# Mutating a helical minibinder against an archaeal ribonuclease P protein

The starting design was a 66-residue, three-helix minibinder with no well-defined position on its target, archaeal ribonuclease P protein component 2. All structures and effects described here were predicted by computation, and none was checked by experiment.

Target sequence: MKPMLPTLKEKKRYIVFEIISDEKISSILAKKTISDDCLKFLGELGVSRSGLMIISDQFKDNIGIVKANNKYVDEVKTALSLIKKIDNKKVIVNTIGVSGTLKKAKIKFIEKMEAK

Starting binder: SIEAMVEAQFDFAFAIIKKFPDNKKLVDALYDLMDEIDDLEDDGASFEEMEKLYNKILRMYDEANQ

Here is the predicted structure of the unmutated complex.
Amino acid sequence: MKPMLPTLKEKKRYIVFEIISDEKISSILAKKTISDDCLKFLGELGVSRSGLMIISDQFKDNIGIVKANNKYVDEVKTALSLIKKIDNKKVIVNTIGVSGTLKKAKIKFIEKMEAK
Amino acid sequence: SIEAMVEAQFDFAFAIIKKFPDNKKLVDALYDLMDEIDDLEDDGASFEEMEKLYNKILRMYDEANQ
């Protein structure tokens, strides 16, 4: 069998998000809730296909980054928007931007933090 | 799993960045390496191929400690 064709591979995208809340949310709670809720909304197969990975070291001031396969960016963004509570505190999760590299996502992350 | 290995490699890369945040050359190289990890994962790289990237991260760490 030939090696997998380049046009069939799934590119990664980095989604920069903000958690709007009256309180700062810890990285640990944010990661746990995003993992649990995305599993609920996407299912085991959806999580696997999306390649969802929370970049927990890039979480500060309620701003974070997740990685997902390009084909599933819209599904992951939707799953994030359906999160309504973290640790029983009401939240709104907004997507700030989507980038093709982590370096570009980091720039958006820093810009958002500085605008706060 | 490959996914777990990728996550560990990202965690390691970020740990190095946290230790040497002012070493701009190293930080830029680690971000470029994380893009390389993504590309290999997208290409369906074997466990062995991914392990080589872990060793590359380790060498970059050792050089930073000189």

Each candidate was made by mutating the current lead, the best binder design up to that point.

## Glu7Phe and Phe10Leu

Phenylalanine in place of Glu7, with leucine in place of Phe10, was disfavored by the calculation. The first helix became more hydrophobic, but neither design docked reliably, so contacts could not explain the difference.

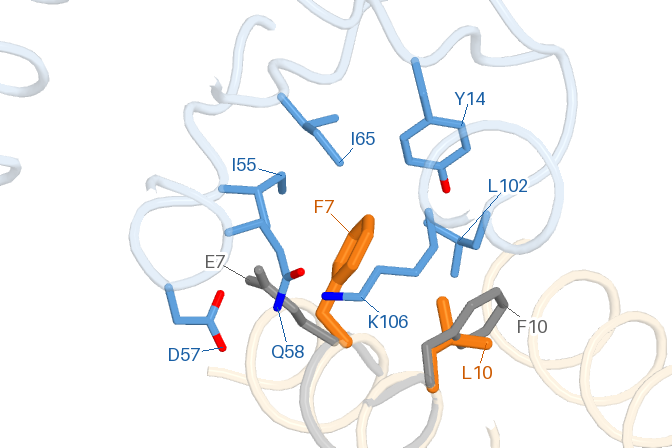
Glu7Phe and Phe10Leu, old binder overlaid on the new pose, with old side chains gray, new ones orange and target residues, including Ile55 and Leu102, blue. These views use one predicted model apiece and draw its polar contacts as dashes; the discussion ignores those that don't recur across predictions.

## Phe14Tyr and Asp38Trp

Tyrosine in place of Phe14 and tryptophan in place of Asp38 were together predicted to be deleterious. An added hydroxyl on the first helix and a bulky ring on the second left the binder's placement uncertain.

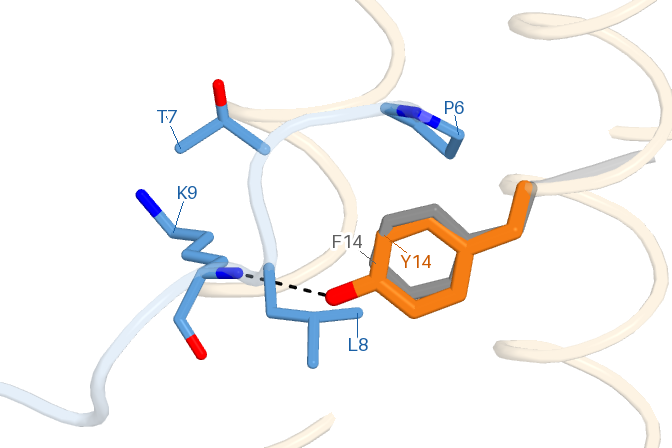
Phe14Tyr in the new pose, with target residues Pro6 to Lys9.

## Glu41Ala and Asp42Glu

With alanine in place of Glu41 and glutamate in place of Asp42, the predicted effect was negative. Removing one acid from the second helix and lengthening its neighbor produced no interpretable interface.

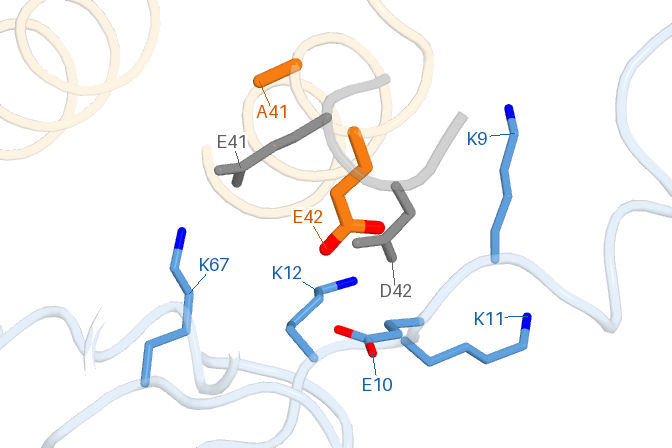
Glu41Ala and Asp42Glu, with target Lys11, Lys12 and Lys67.

## Phe14Trp and Tyr31Ile

Tryptophan in place of Phe14, paired with isoleucine in place of Tyr31, was disfavored. Aromatic bulk grew on one helix and shrank on another, still without a settled binding mode.

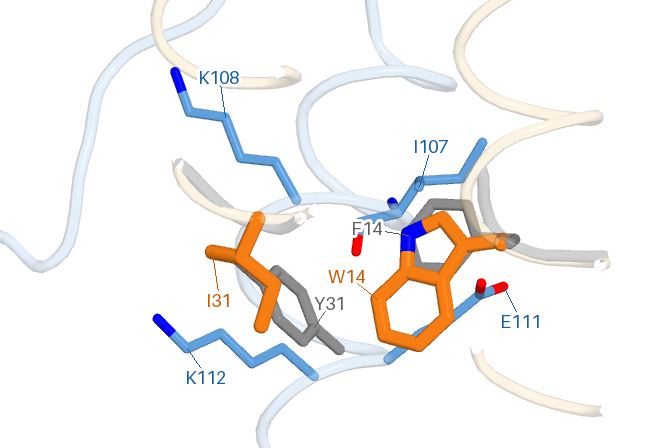
Phe14Trp and Tyr31Ile in the new pose, with target Ile107, Lys108 and Glu111.

## Val6Leu, Lys18Thr, Asp38Tyr and Asp42Trp

Leucine in place of Val6, threonine in place of Lys18, tyrosine in place of Asp38 and tryptophan in place of Asp42 had a negative predicted effect. The extra nonpolar surface did not anchor the binder at any definite site.

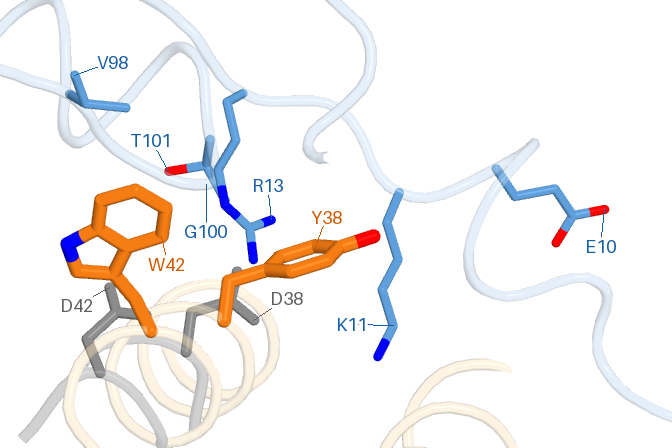
Asp38Tyr and Asp42Trp in the new pose, with target Lys11, Arg13 and Thr101.

## Glu7Ile and Asp11Ala

The candidate with isoleucine in place of Glu7 and alanine in place of Asp11 was disfavored. It shed two negative charges, but its orientation was too uncertain to suggest a cause. The starting design remained the current lead.

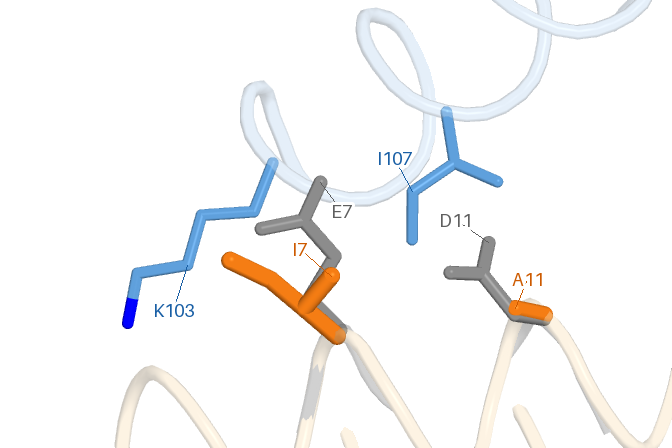
Glu7Ile and Asp11Ala in the new pose, with target Lys103 and Ile107.

## Asp11Lys, Lys18Arg, Leu33Val and Asp38Thr

Lysine in place of Asp11, arginine in place of Lys18, valine in place of Leu33 and threonine in place of Asp38 were strongly favored by the calculation. This candidate became the current lead.

The binder now sat in a defined orientation, its first two helices against the target. Arg18 formed a salt bridge with target Asp57. Thr38 rested against target Lys12 and Lys67 and hydrogen-bonded to target Tyr14, a setting that plausibly suited a small side chain with both a methyl and a hydroxyl. Val33 made no persistent contact, and binder Lys11 lay near the like charge of target Lys31. Because the four mutations arrived together, none could be credited alone.

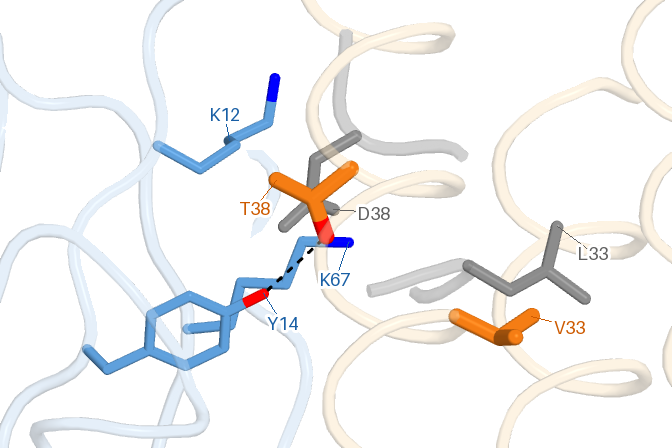
Asp38Thr and Leu33Val, with target Lys12, Tyr14 and Lys67.

## Val6Tyr, Phe10Met, Glu41Val and Asp42Leu

For tyrosine in place of Val6, methionine in place of Phe10, valine in place of Glu41 and leucine in place of Asp42, the predicted effect was large and negative.

The binder shifted. Tyr6 lay against target Met53 and Lys67, which valine had only grazed, but Met10 kept just Ile55 of the target's Met53, Ile55 and Leu102 patch. Positions 41 and 42 lost their salt bridges to target Lys67 and Lys12 and a hydrogen bond to the latter's backbone, while Glu7 parted from target Lys31. Contacts gained elsewhere apparently could not repay these losses.

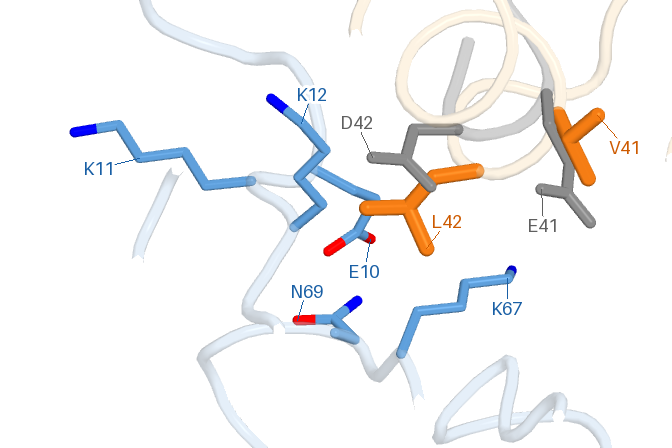
Glu41Val and Asp42Leu in the new pose, with target Lys12, Lys67 and Asn69.

## Glu3Arg, Phe10His, Asp28Glu and Asp42Lys

Arginine in place of Glu3, histidine in place of Phe10, glutamate in place of Asp28 and lysine in place of Asp42 were predicted to be highly deleterious, and the defined pose vanished. Asp28 and Asp42 had paired with target Lys103 and Lys12, respectively. Reversing the charge at 42 may have introduced repulsion, and the more polar histidine may have suited Phe10's hydrophobic site poorly.

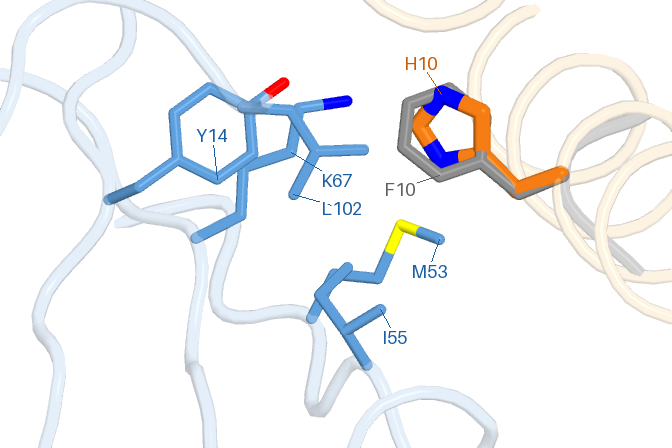
Phe10His overlaid on the earlier pose, with target Met53, Ile55 and Leu102.

## Phe10Leu and Asp35Tyr

Leucine in place of Phe10, with tyrosine in place of Asp35, was strongly disfavored and left no reliable docking. Asp35 had hydrogen-bonded to the backbone of target Leu102 and Lys103, at the start of a helix. A short carboxylate suits the exposed amides at such a site, and tyrosine probably could not substitute, although losing the Phe10 ring may also have mattered.

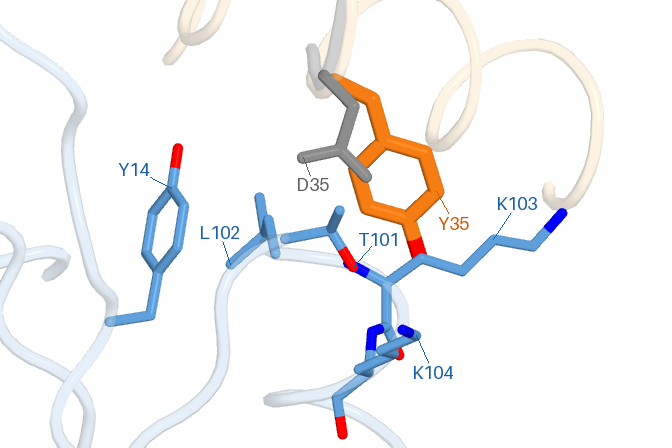
Asp35Tyr overlaid on the earlier pose, with target Thr101, Leu102 and Lys103.

## Phe10Ala and Tyr31Trp

Alanine in place of Phe10 and tryptophan in place of Tyr31 had a sharply negative predicted effect, and the placement became uncertain. Tyr31 had hydrogen-bonded to target Gln58 while lying against target Leu102 and Lys106. Tryptophan lacks that hydroxyl, and alanine was presumably too small to cover Phe10's patch.

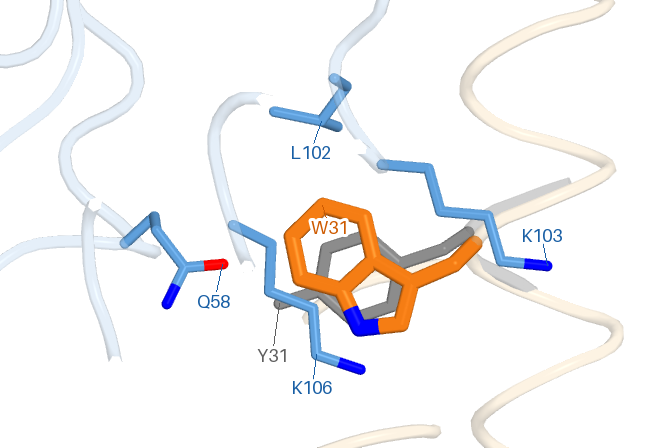
Tyr31Trp overlaid on the earlier pose, with target Gln58, Leu102 and Lys106.

## Val6Ile, Phe14Tyr, Asp32Glu and Asp43Gln

Isoleucine in place of Val6, tyrosine in place of Phe14, glutamate in place of Asp32 and glutamine in place of Asp43 were heavily disfavored, with no clear binding mode. Phe14 had covered target Ile55, Asp57 and Gln58, and Asp32 had paired with target Lys103. Sensitivity to such conservative changes suggested a close fit, but the contacts identified no single cause.

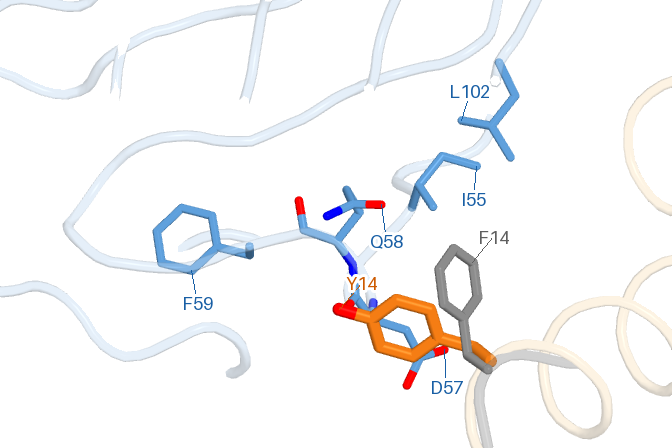
Phe14Tyr overlaid on the earlier pose, with target Ile55, Asp57 and Gln58.

## Lys11Leu, Tyr31Leu, Asp35Gly and Asp42Val

Leucine in place of both Lys11 and Tyr31, glycine in place of Asp35 and valine in place of Asp42 were predicted to be severely deleterious. The binder no longer settled on the target. Any relief of repulsion near target Lys31 was probably outweighed by removing three hydrogen-bonding side chains, and glycine also tends to destabilize helices.

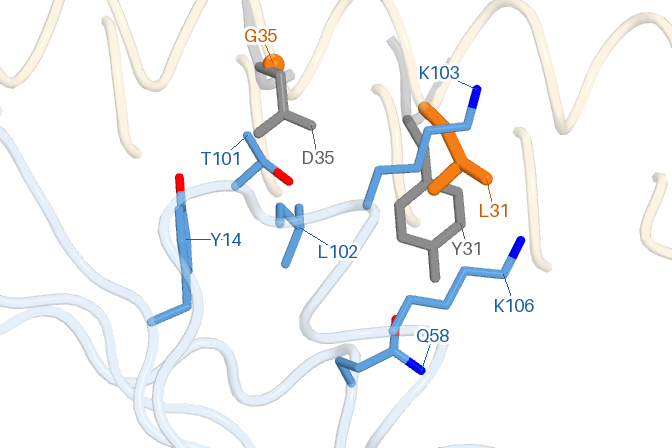
Tyr31Leu and Asp35Gly overlaid on the earlier pose, with target Gln58, Leu102 and Lys103.

## Tyr31Glu and Asp43Tyr

With glutamate in place of Tyr31 and tyrosine in place of Asp43, the predicted effect was strongly negative and the docking unresolved. Asp43 had made no lasting contact, so losing the Tyr31 ring from target Leu102 seemed the likelier cause, even though the new acid might have paired with nearby target lysines.

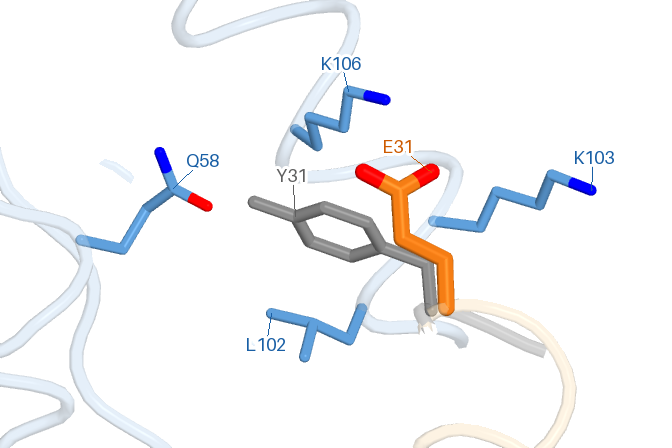
Tyr31Glu overlaid on the earlier pose, with target Leu102, Lys103 and Lys106.

## Glu7Met and Phe10Tyr

Methionine in place of Glu7, combined with tyrosine in place of Phe10, was strongly disfavored, and no dependable pose remained. Methionine could not keep the salt bridge to target Lys31, while tyrosine may have pushed a hydroxyl into nonpolar surroundings.

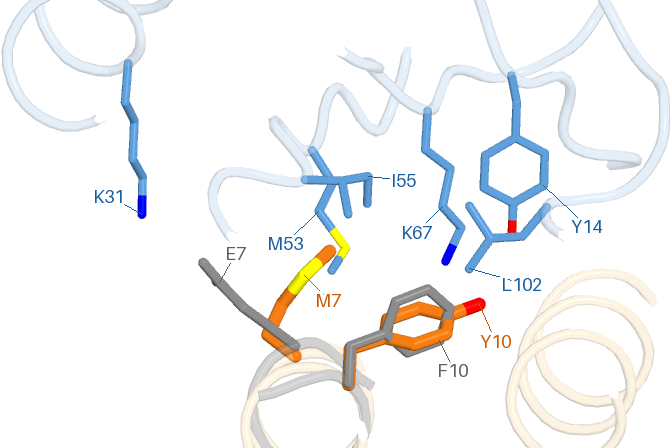
Glu7Met and Phe10Tyr overlaid on the earlier pose, with target Lys31, Met53 and Ile55.

## Asp42Gln and Leu58Gln

Glutamine in place of both Asp42 and Leu58 was predicted to be beneficial, and both mutations entered the current lead.

Gln42 gave up the salt bridge to target Lys12 but kept the hydrogen bond to its backbone and lay along target Lys11 and Lys12. Binder Glu41 took over the ion pair, which may explain why the charge at 42 was dispensable here. Binder position 58, on the third helix, had no sustained target contact before or after.

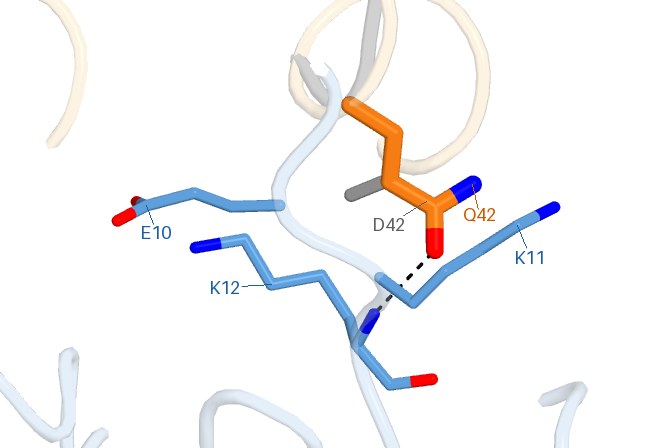
Asp42Gln, with target Glu10, Lys11 and Lys12.

## Leu53Phe and Ile57Leu

Phenylalanine in place of Leu53 and leucine in place of Ile57 had a positive predicted effect and were carried forward. Neither third-helix position engaged the target consistently in either design, so the contacts did not explain the gain. Better packing within the binder was one possibility.

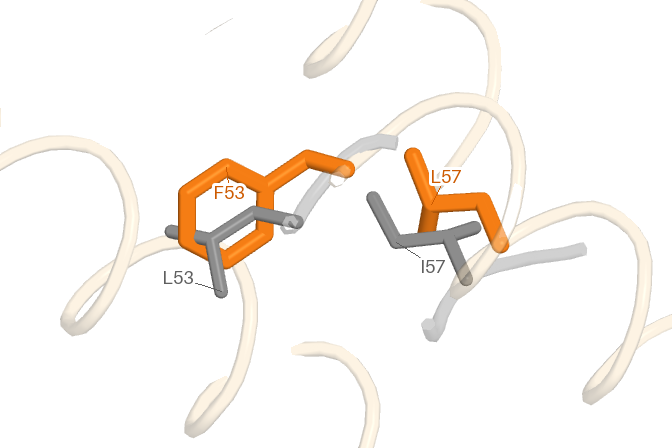
Leu53Phe and Ile57Leu, with no target residue near enough to draw.

## Glu7Asp and Glu41Trp

Aspartate in place of Glu7, with tryptophan in place of Glu41, was strongly disfavored by the calculation. The binder moved: Asp7 hydrogen-bonded to target Ser56 instead of pairing with target Lys31, and Trp41 met target Met53 instead of bridging target Lys12 and Lys67. Binder Tyr31 also lost its hydrogen bond and Asp32 its salt bridge, suggesting that the two glutamates had helped hold the whole interface in register.

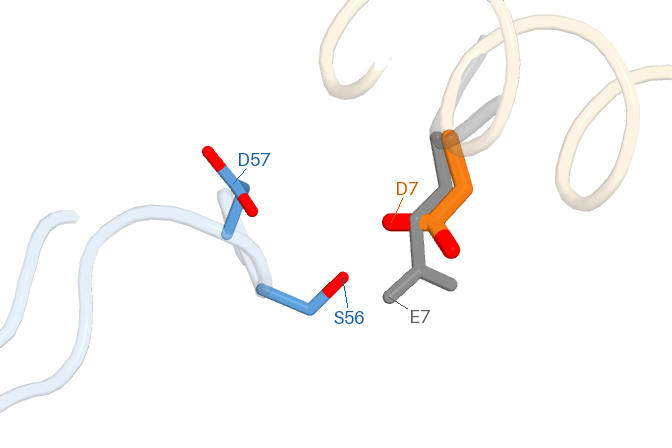
Glu7Asp in the new pose, with target Ser56 and Asp57.

## The final design and what the target wants

The best design overall was the Leu53Phe and Ile57Leu candidate, which also carried Asp11Lys, Lys18Arg, Leu33Val, Asp38Thr, Asp42Gln and Leu58Gln. It was strongly favored over the start and had a confidently predicted interface.

Final binder: SIEAMVEAQFKFAFAIIRKFPDNKKLVDALYDVMDEITDLEQDGASFEEMEKFYNKLQRMYDEANQ

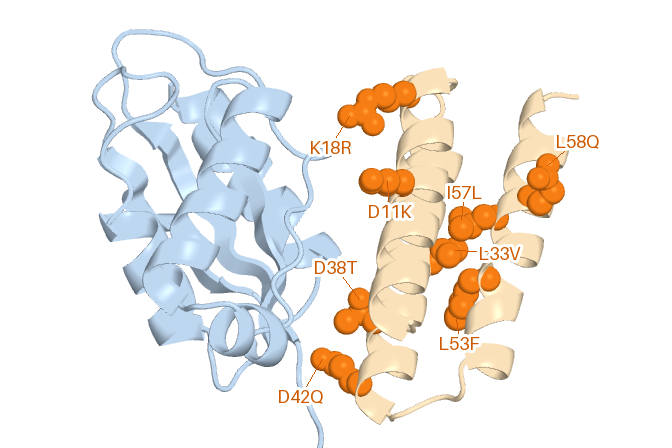
The final complex, with the target pale blue, the binder pale orange and side chains that differ from the start as orange spheres.

The predictions favored an aromatic center on the binder: Phe10 against target Met53 and Ile55, Phe14 over target Ile55, and Tyr31 against target Leu102 with a hydrogen bond to target Gln58. Beside it, they favored hydrogen-bonding side chains, with Asp35 and Gln42 engaging the target's backbone and Thr38 its Tyr14.

Around the rim, binder acids met target lysines: Glu7 with Lys31, Asp28 and Asp32 with Lys103, Glu41 with Lys12 and Lys67, and Asp43 with Lys9. Binder Arg18 supplied the positive partner for target Asp57.

Since mutations always came in groups, these individual roles remained inferences. On that basis, the predictions favored keeping binder Phe10, Phe14, Tyr31 and Asp35, and avoiding hydrophobic side chains at positions 7, 41 and 42 or a positive charge at 42.